# Mutating an antibody Fv against a VOC family protein

The target is a VOC family protein from Bacteroidota: MSTRLLPTLSVRRGKEAVDFYKKAFNAFEIMMVADPEGNIVAELAIDEVHFIVADEAPDYGNYSPESLSGTTIRMGLEVDDPDGVAAQAVASGAQEVYPVADQSYGYRLGCIEDPFGHRWEIFKKLQ

The starting heavy and light chains, each numbered sequentially, are: VH: EVQLVQSGAEVKKPGASVKVSCKASGYDIDDYLMYWVRQAPGQGLEWIGEIYPMWDYTNFNEKFKSRATLTVDTSTSTAYLELSSLRSEDTAVYYCARRSPRDYWGQGTLVTVSS VL: DIQMTQSPSSLSASVGDRVTITCKASQNIDFYLAWFQQKPGKAPKGLIYSAKNLFSGVPSRFSGSGSGTDFTLTISSLQPEDFATYYCQQTYDNTRTFGQGTKVEIK

The predicted pose of the binder on its target:
Amino acid sequence: MSTRLLPTLSVRRGKEAVDFYKKAFNAFEIMMVADPEGNIVAELAIDEVHFIVADEAPDYGNYSPESLSGTTIRMGLEVDDPDGVAAQAVASGAQEVYPVADQSYGYRLGCIEDPFGHRWEIFKKLQ
Amino acid sequence: EVQLVQSGAEVKKPGASVKVSCKASGYDIDDYLMYWVRQAPGQGLEWIGEIYPMWDYTNFNEKFKSRATLTVDTSTSTAYLELSSLRSEDTAVYYCARRSPRDYWGQGTLVTVSS
Amino acid sequence: DIQMTQSPSSLSASVGDRVTITCKASQNIDFYLAWFQQKPGKAPKGLIYSAKNLFSGVPSRFSGSGSGTDFTLTISSLQPEDFATYYCQQTYDNTRTFGQGTKVEIK
């Protein structure tokens, strides 16, 4: 038995968010469902890494970054080509927070903010 | 390595039911959506439905919804498609497949429905 | 149901040729389209998801393009192992409709 971490990213405009992650990160849709009001829950995979995207549910205390004007976590995405991945995300509608560059702590790393307010640190280890 | 191994060929009479198994190895069957596709002789592919145990989720092609049942037995790592009220047009090869970035399919199970 | 119409129904080509296969949806499906390959007597194999993304392990000679209603699968340099029937599938709604297939024969 092994423990897995499966984060849920709360957003406004859930369907648009799923489309963004598919375009930006080539995410594979494992599953997507909607309730009668059109709120979605989707499981996506970037390669073998899974995460969930869901429309926010403020009545249950689940708020999006847009609702909070900020976020509490940053999603670290370790990839072979952080320059290319960040560029594709920006071309898909993300905003560059800071560019991919070699950092003193041993990573080539940059940060993008997606159109839904979640931040992604896109990086690789420097040997 | 990931493998999906299906049960052997079946011959059934009209009105009967068939239960095709798909045994998964090399991964946790609960962690991925499993879907079923069939192919009549000389014909194209037809999607039947899908099941994802972690989400307690099933979804069916409306054509099969009243006759098809999808289940997963996690203790044996085996998915099942049961199709009832069989007709001659249900003669086909039935495939299970895992929906994932790396694609995995069972070898297929021929179900023949004849009087 | 969303209908998926493939063209051509069959084609013959030589090893090394560029091959294109088209798929037309009866309504806008954005980029929710997959391509599958099936060799005689074998299970289908996923090639492309979300119109342009390769499944893991698929050779780079396969590529997908298009959005909305018109989609194309391209094989940049046909190999002997590529003779097969190719199917598109819409993944836009829960009917998950396949196209009728395009048979590619090696000359």

All structures and binding effects described here come from computation rather than experiment.

1. Light Phe31Tyr adds a hydroxyl to a CDR-L1 ring that lies against the target's helical Asp19, Lys22 and Lys23. The variant comes out behind the starting design in the prediction. Tyr31 hydrogen-bonds to Asp19 but leaves Lys23, and light Tyr32 loses its packing on Lys22. The new bond apparently does not repay the lost packing.

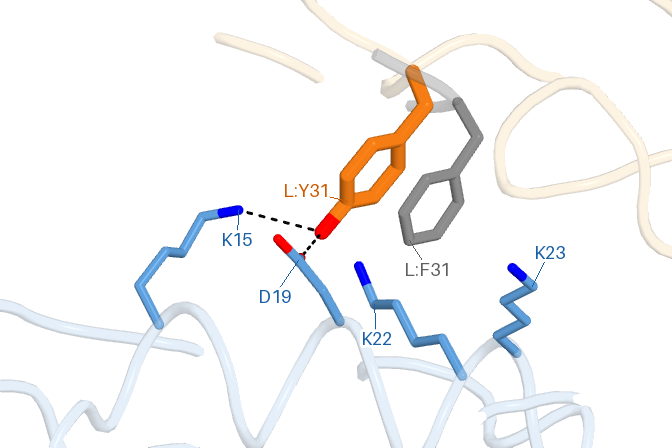
Light Phe31Tyr beside target Lys15, Asp19, Lys22 and Lys23, with the old side chain gray, the new one orange and target residues blue. Only one of the repeated predictions is pictured each time, with dashes for its possible hydrogen bonds; the text goes by what most predictions agree on, which may be fewer bonds.

2. Heavy Asp31Tyr replaces a CDR-H1 carboxylate that forms a salt bridge with target Arg4. Predicted binding is reduced. The ring still rests on Arg4, but a neutral side chain cannot pair with its charge, which probably explains the loss.

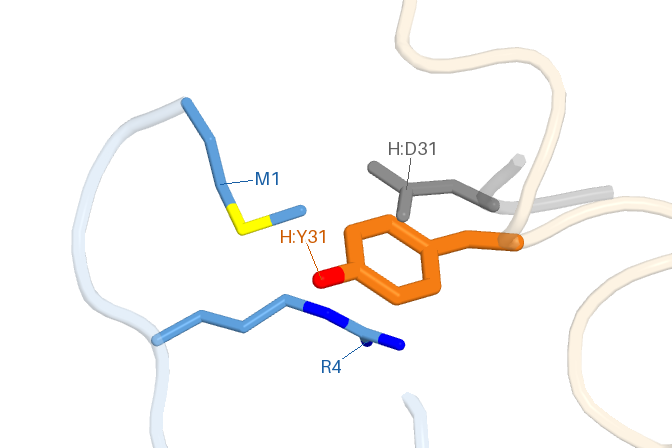
Heavy Asp31Tyr with target Met1 and Arg4.

3. Light Tyr32Leu removes a CDR-L1 side chain that hydrogen-bonds to target Lys15 and Asp19 and packs against Asp19 and Lys22. The mutation is computed to be strongly unfavorable, and the complex can no longer be modelled reliably. Leucine has neither the hydroxyl nor the reach of tyrosine, and this charged helix face likely needs them.

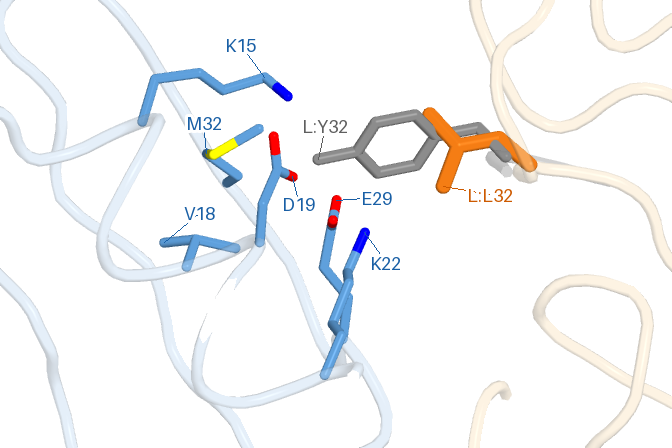
Light Tyr32Leu with nearby target residues, including Lys15, Asp19 and Lys22.

4. Heavy Tyr32Met + light Phe31His changes one ring that contacts target Ile30 and His50 and another that covers Asp19, Lys22 and Lys23. This variant falls far behind in the prediction, with no dependable binding arrangement. Flexible methionine and smaller, more polar histidine may both pack less well, but their effects cannot be separated.

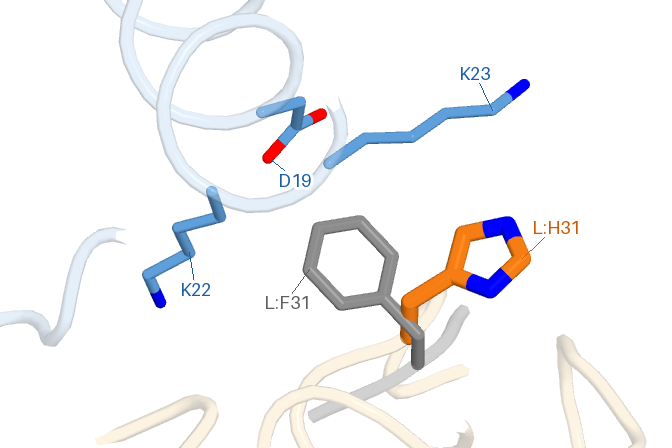
Light Phe31His with target Asp19, Lys22 and Lys23.

5. Heavy Leu33Tyr + heavy Tyr52Phe alters neighbors of target Met31. Tyr52, in CDR-H2, also touches Ile30 and hydrogen-bonds to Glu43. The pair is predicted to diminish binding greatly and leaves the antibody's placement uncertain. Phenylalanine cannot make the bond to Glu43, and a ring at position 33 may crowd the site; either could be responsible.

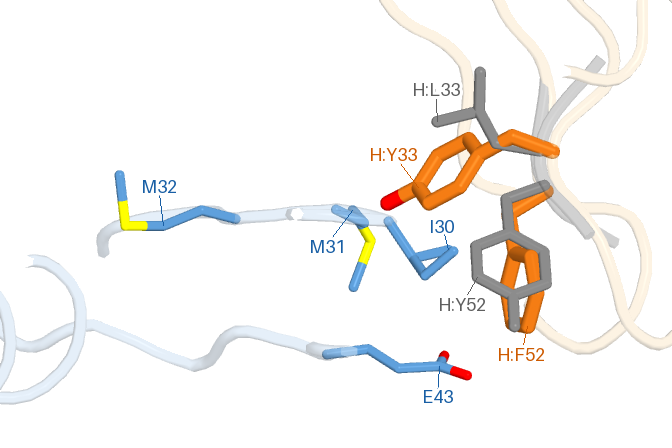
Heavy Leu33Tyr + heavy Tyr52Phe, overlaid on the earlier design's pose, with target Ile30, Met31, Met32 and Glu43.

6. Light Ser50Ala takes the hydroxyl from a CDR-L2 residue that only grazes target Lys22 and Ala27. Predicted binding is sharply reduced, and no trustworthy pose emerges. Such light contacts do not explain so large an effect.

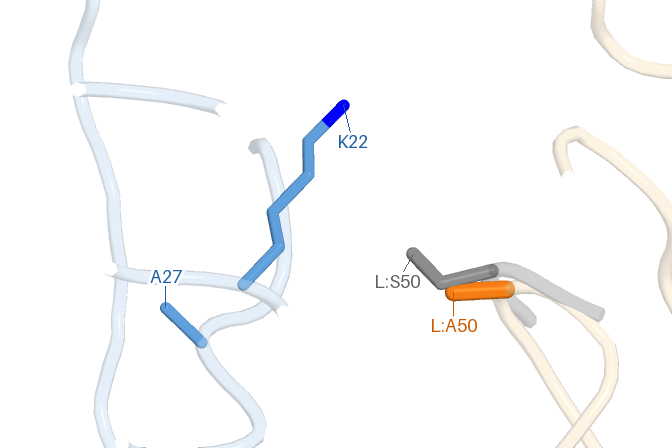
Light Ser50Ala with target Lys22 and Ala27.

7. Light Phe31Tyr + light Phe55Val combines the earlier mutation beside the target helix with shortening of a CDR-L2 residue that packs against target Phe28. The combination is computed to be highly unfavorable, without a credible docking position. Phe31Tyr alone costs less, so losing the aromatic contact with Phe28 probably adds to the damage.

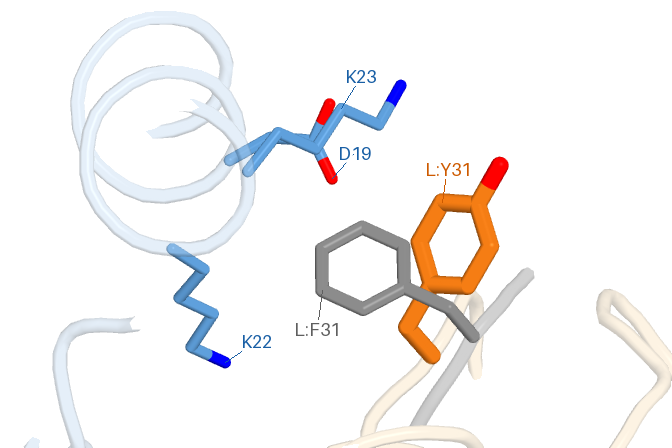
Light Phe31Tyr with target Asp19, Lys22 and Lys23.

8. Heavy Leu33Trp + light Asn53His puts rings in place of side chains that touch target Met31 and Asn26, respectively. The variant comes out far behind in the prediction, and its binding geometry is unresolved. As in variant 5, bulk at heavy position 33 is a suspect, but neither variant isolates it.

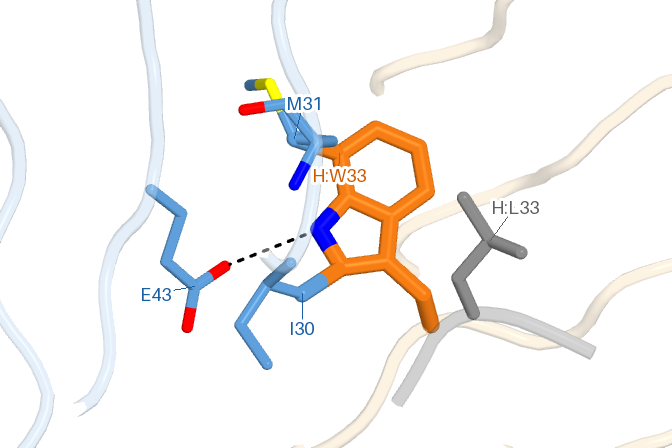
Heavy Leu33Trp with target Ile30, Met31 and Glu43.

9. Heavy Asp31His changes the salt-bridge partner of target Arg4 to an imidazole. This is predicted to diminish binding severely. His31 packs against Arg4 and hydrogen-bonds to it, while heavy Arg99 loses its packing on target Ile30. Together with Asp31Tyr, the result suggests that the negative charge matters more than contact alone.

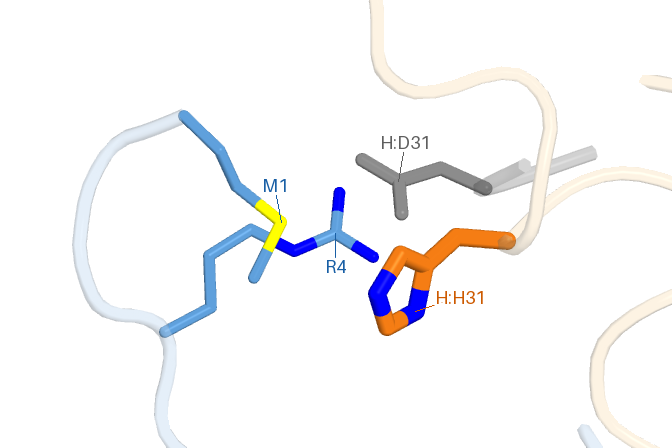
Heavy Asp31His with target Met1 and Arg4.

10. Light Asp30Asn neutralizes a CDR-L1 carboxylate that sits close to the like charge of target Asp19. Predicted binding is reduced. Asn30 replaces the apparent repulsion with a hydrogen bond to Asp19, so the local contacts do not account for the outcome. The acid may suit the wider helix face, which carries several lysines.

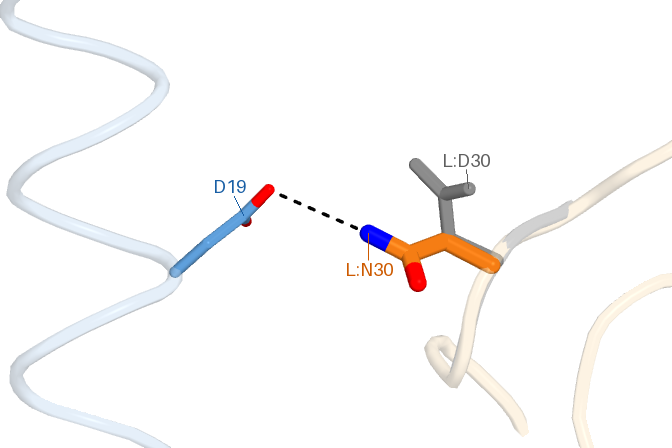
Light Asp30Asn with target Asp19.

11. Heavy Arg99Val shortens a CDR-H3 residue that lies on target Phe28 and Ile30 and hydrogen-bonds to the Ile30 backbone. The mutation is computed to be unfavorable. Valine keeps only Phe28, and heavy Leu33 parts from target Met31. Heavy Met54 gains contact with target Leu6, and heavy Arg98 a salt bridge with target Glu48, but these seem not to offset the lost reach along the strand.

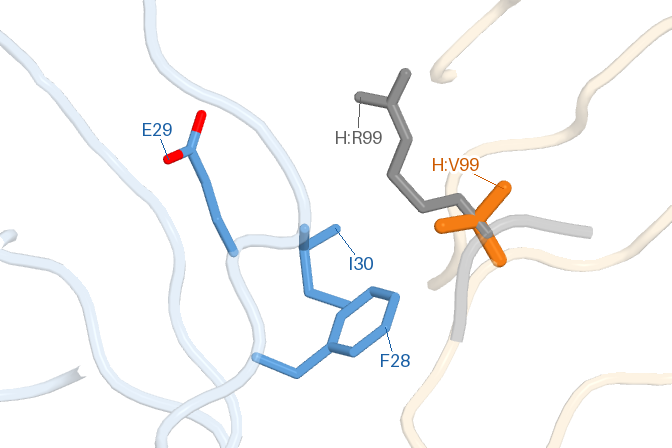
Heavy Arg99Val with target Phe28, Glu29 and Ile30.

12. Heavy Tyr52Leu + heavy Trp55Tyr changes CDR-H2 residues that both hydrogen-bond to target Glu43 and contact Met31. Tyr52 also touches Ile30, and Trp55 covers Val41 and Ile52. The prediction puts this variant far behind and cannot place it with confidence. Smaller side chains probably fit this largely hydrophobic sheet surface poorly, and leucine cannot bond to Glu43, though the share of each mutation is unknown.

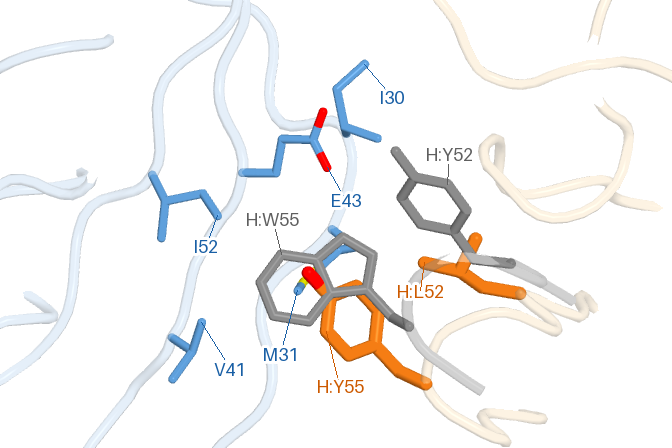
Heavy Tyr52Leu + heavy Trp55Tyr with target Ile30, Met31, Val41, Glu43 and Ile52.

13. Light Thr91Asp introduces a charge at a CDR-L3 position that makes no lasting contact with the target. The variant comes out ahead in the prediction and replaces the starting design as the incumbent. Asp91 also stays clear of the target, but heavy Arg99 gives up packing on Ile30 and now hydrogen-bonds to the Glu29 backbone. The benefit seems indirect, perhaps arising because the acid helps position Arg99.

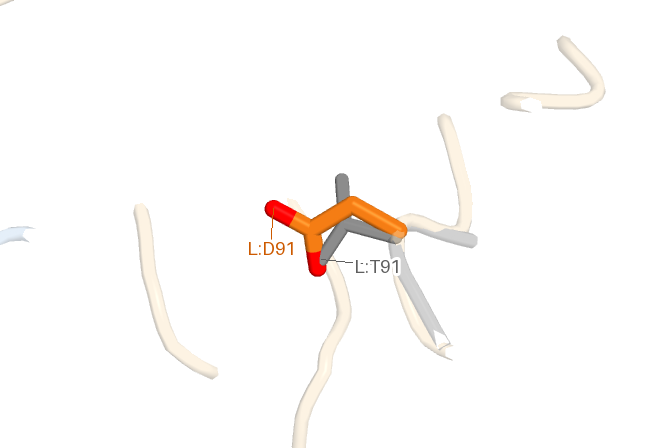
Light Thr91Asp, with no target residue near enough to be drawn.

14. Heavy Ser100Gly removes a CDR-H3 side chain that just brushes target Phe28 and Ile30. Predicted binding is essentially unchanged, and the incumbent keeps its serine. Glycine makes similarly faint contact, although heavy Tyr32 loses its packing on Ile30. The serine side chain appears to contribute little.

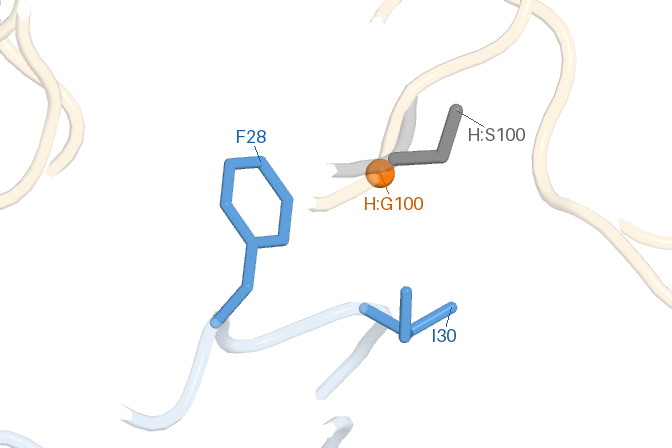
Heavy Ser100Gly with target Phe28 and Ile30.

15. Heavy Pro101Gly replaces a rigid CDR-H3 ring that rests against target Phe28. Relative to the incumbent, the mutation is predicted to diminish binding. Glycine hardly reaches Phe28, and heavy Tyr32, Leu33 and Arg99 lose their respective contacts with target Ile30, Met31 and the Glu29 backbone. Proline probably both supplies packing and holds the loop in shape.

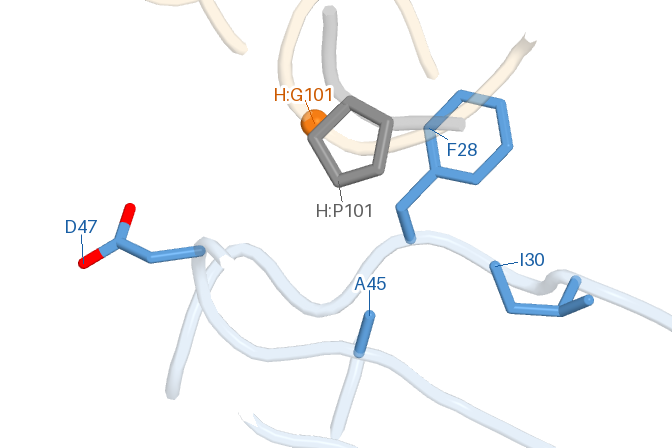
Heavy Pro101Gly with target Phe28, Ile30, Ala45 and Asp47.

16. Heavy Leu33Ala + heavy Arg99Lys trims the residue touching target Met31 and exchanges the one that packs on Phe28 and bonds to the Glu29 backbone. The pair is computed to be favorable and joins light Thr91Asp in the incumbent. Ala33 only skims Ile30, while Lys99 lies across both Phe28 and Ile30 without the backbone bond. Light Asn53 gains a hydrogen bond to the target Lys22 backbone. Lysine keeps the length and charge that valine lacks, and alanine may free some room, but neither mutation can be credited alone.

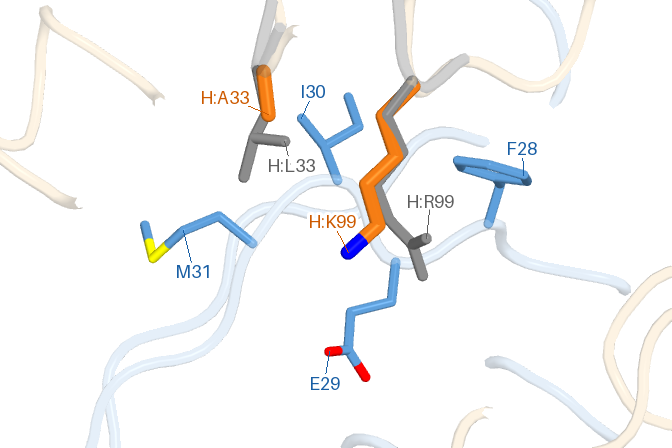
Heavy Leu33Ala + heavy Arg99Lys with target Phe28, Glu29, Ile30 and Met31.

17. Light Asn53Thr alters the CDR-L2 residue that now bonds to the target Lys22 backbone and packs against Asn26. The mutation is predicted to boost binding and is carried forward. Thr53 keeps the Asn26 contact but loses the hydrogen bond, so the contacts offer no clear explanation. A compact, branched side chain may simply sit better against this target loop.

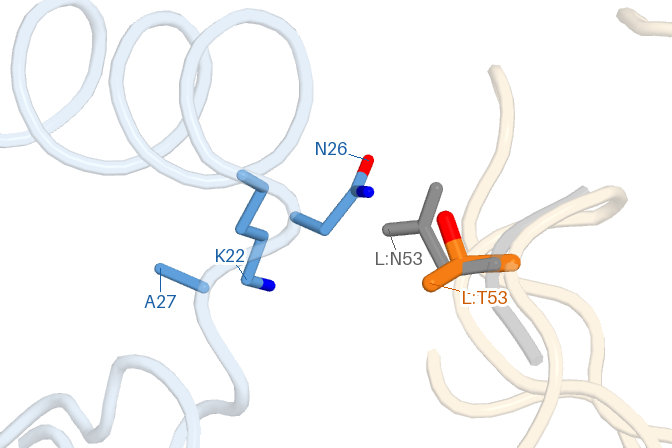
Light Asn53Thr with target Lys22, Asn26 and Ala27.

The best design carries heavy Leu33Ala + heavy Arg99Lys + light Thr91Asp + light Asn53Thr. It comes out far ahead of the starting design in the prediction, and its interface is modelled with confidence.

Its sequences are: VH: EVQLVQSGAEVKKPGASVKVSCKASGYDIDDYAMYWVRQAPGQGLEWIGEIYPMWDYTNFNEKFKSRATLTVDTSTSTAYLELSSLRSEDTAVYYCARKSPRDYWGQGTLVTVSS VL: DIQMTQSPSSLSASVGDRVTITCKASQNIDFYLAWFQQKPGKAPKGLIYSAKTLFSGVPSRFSGSGSGTDFTLTISSLQPEDFATYYCQQDYDNTRTFGQGTKVEIK

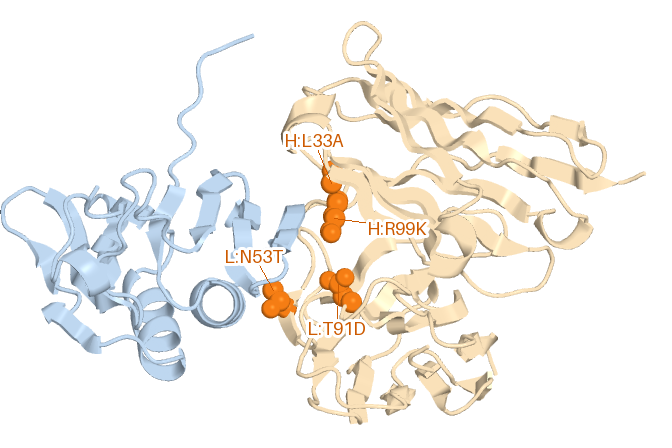
The final complex, with the target pale blue, the antibody pale orange and side chains that differ from the start shown as orange spheres.

Against this target, the predictions favor aromatic side chains on the exposed strands. Heavy Tyr32 meets target Ile30 and His50. Heavy Tyr52, Trp55 and Tyr57 gather around Met31, with Tyr52 and Trp55 hydrogen-bonding to Glu43. Target Phe28 is surrounded by light Tyr49 and Phe55, the rigid heavy Pro101, and a long, basic side chain at heavy position 99.

At the charged sites, the predictions favor an acid at heavy position 31 for target Arg4, and light Asp30, Phe31 and Tyr32 along the helix, where the Tyr32 hydroxyl bonds to Lys15 and Asp19. They also favor serine at light position 50, threonine at light 53 beside target Asn26, and aspartate at light 91 behind the interface. Alanine suits heavy position 33, at least alongside Lys99.

The changes to avoid, by these predictions, are neutralizing heavy Asp31 or light Asp30, shrinking the contacting aromatics, cutting heavy position 99 down to valine, loosening Pro101 and, less certainly, enlarging heavy position 33. A new hydrogen bond is not enough to justify a mutation, since several variants gain one and still lose predicted binding.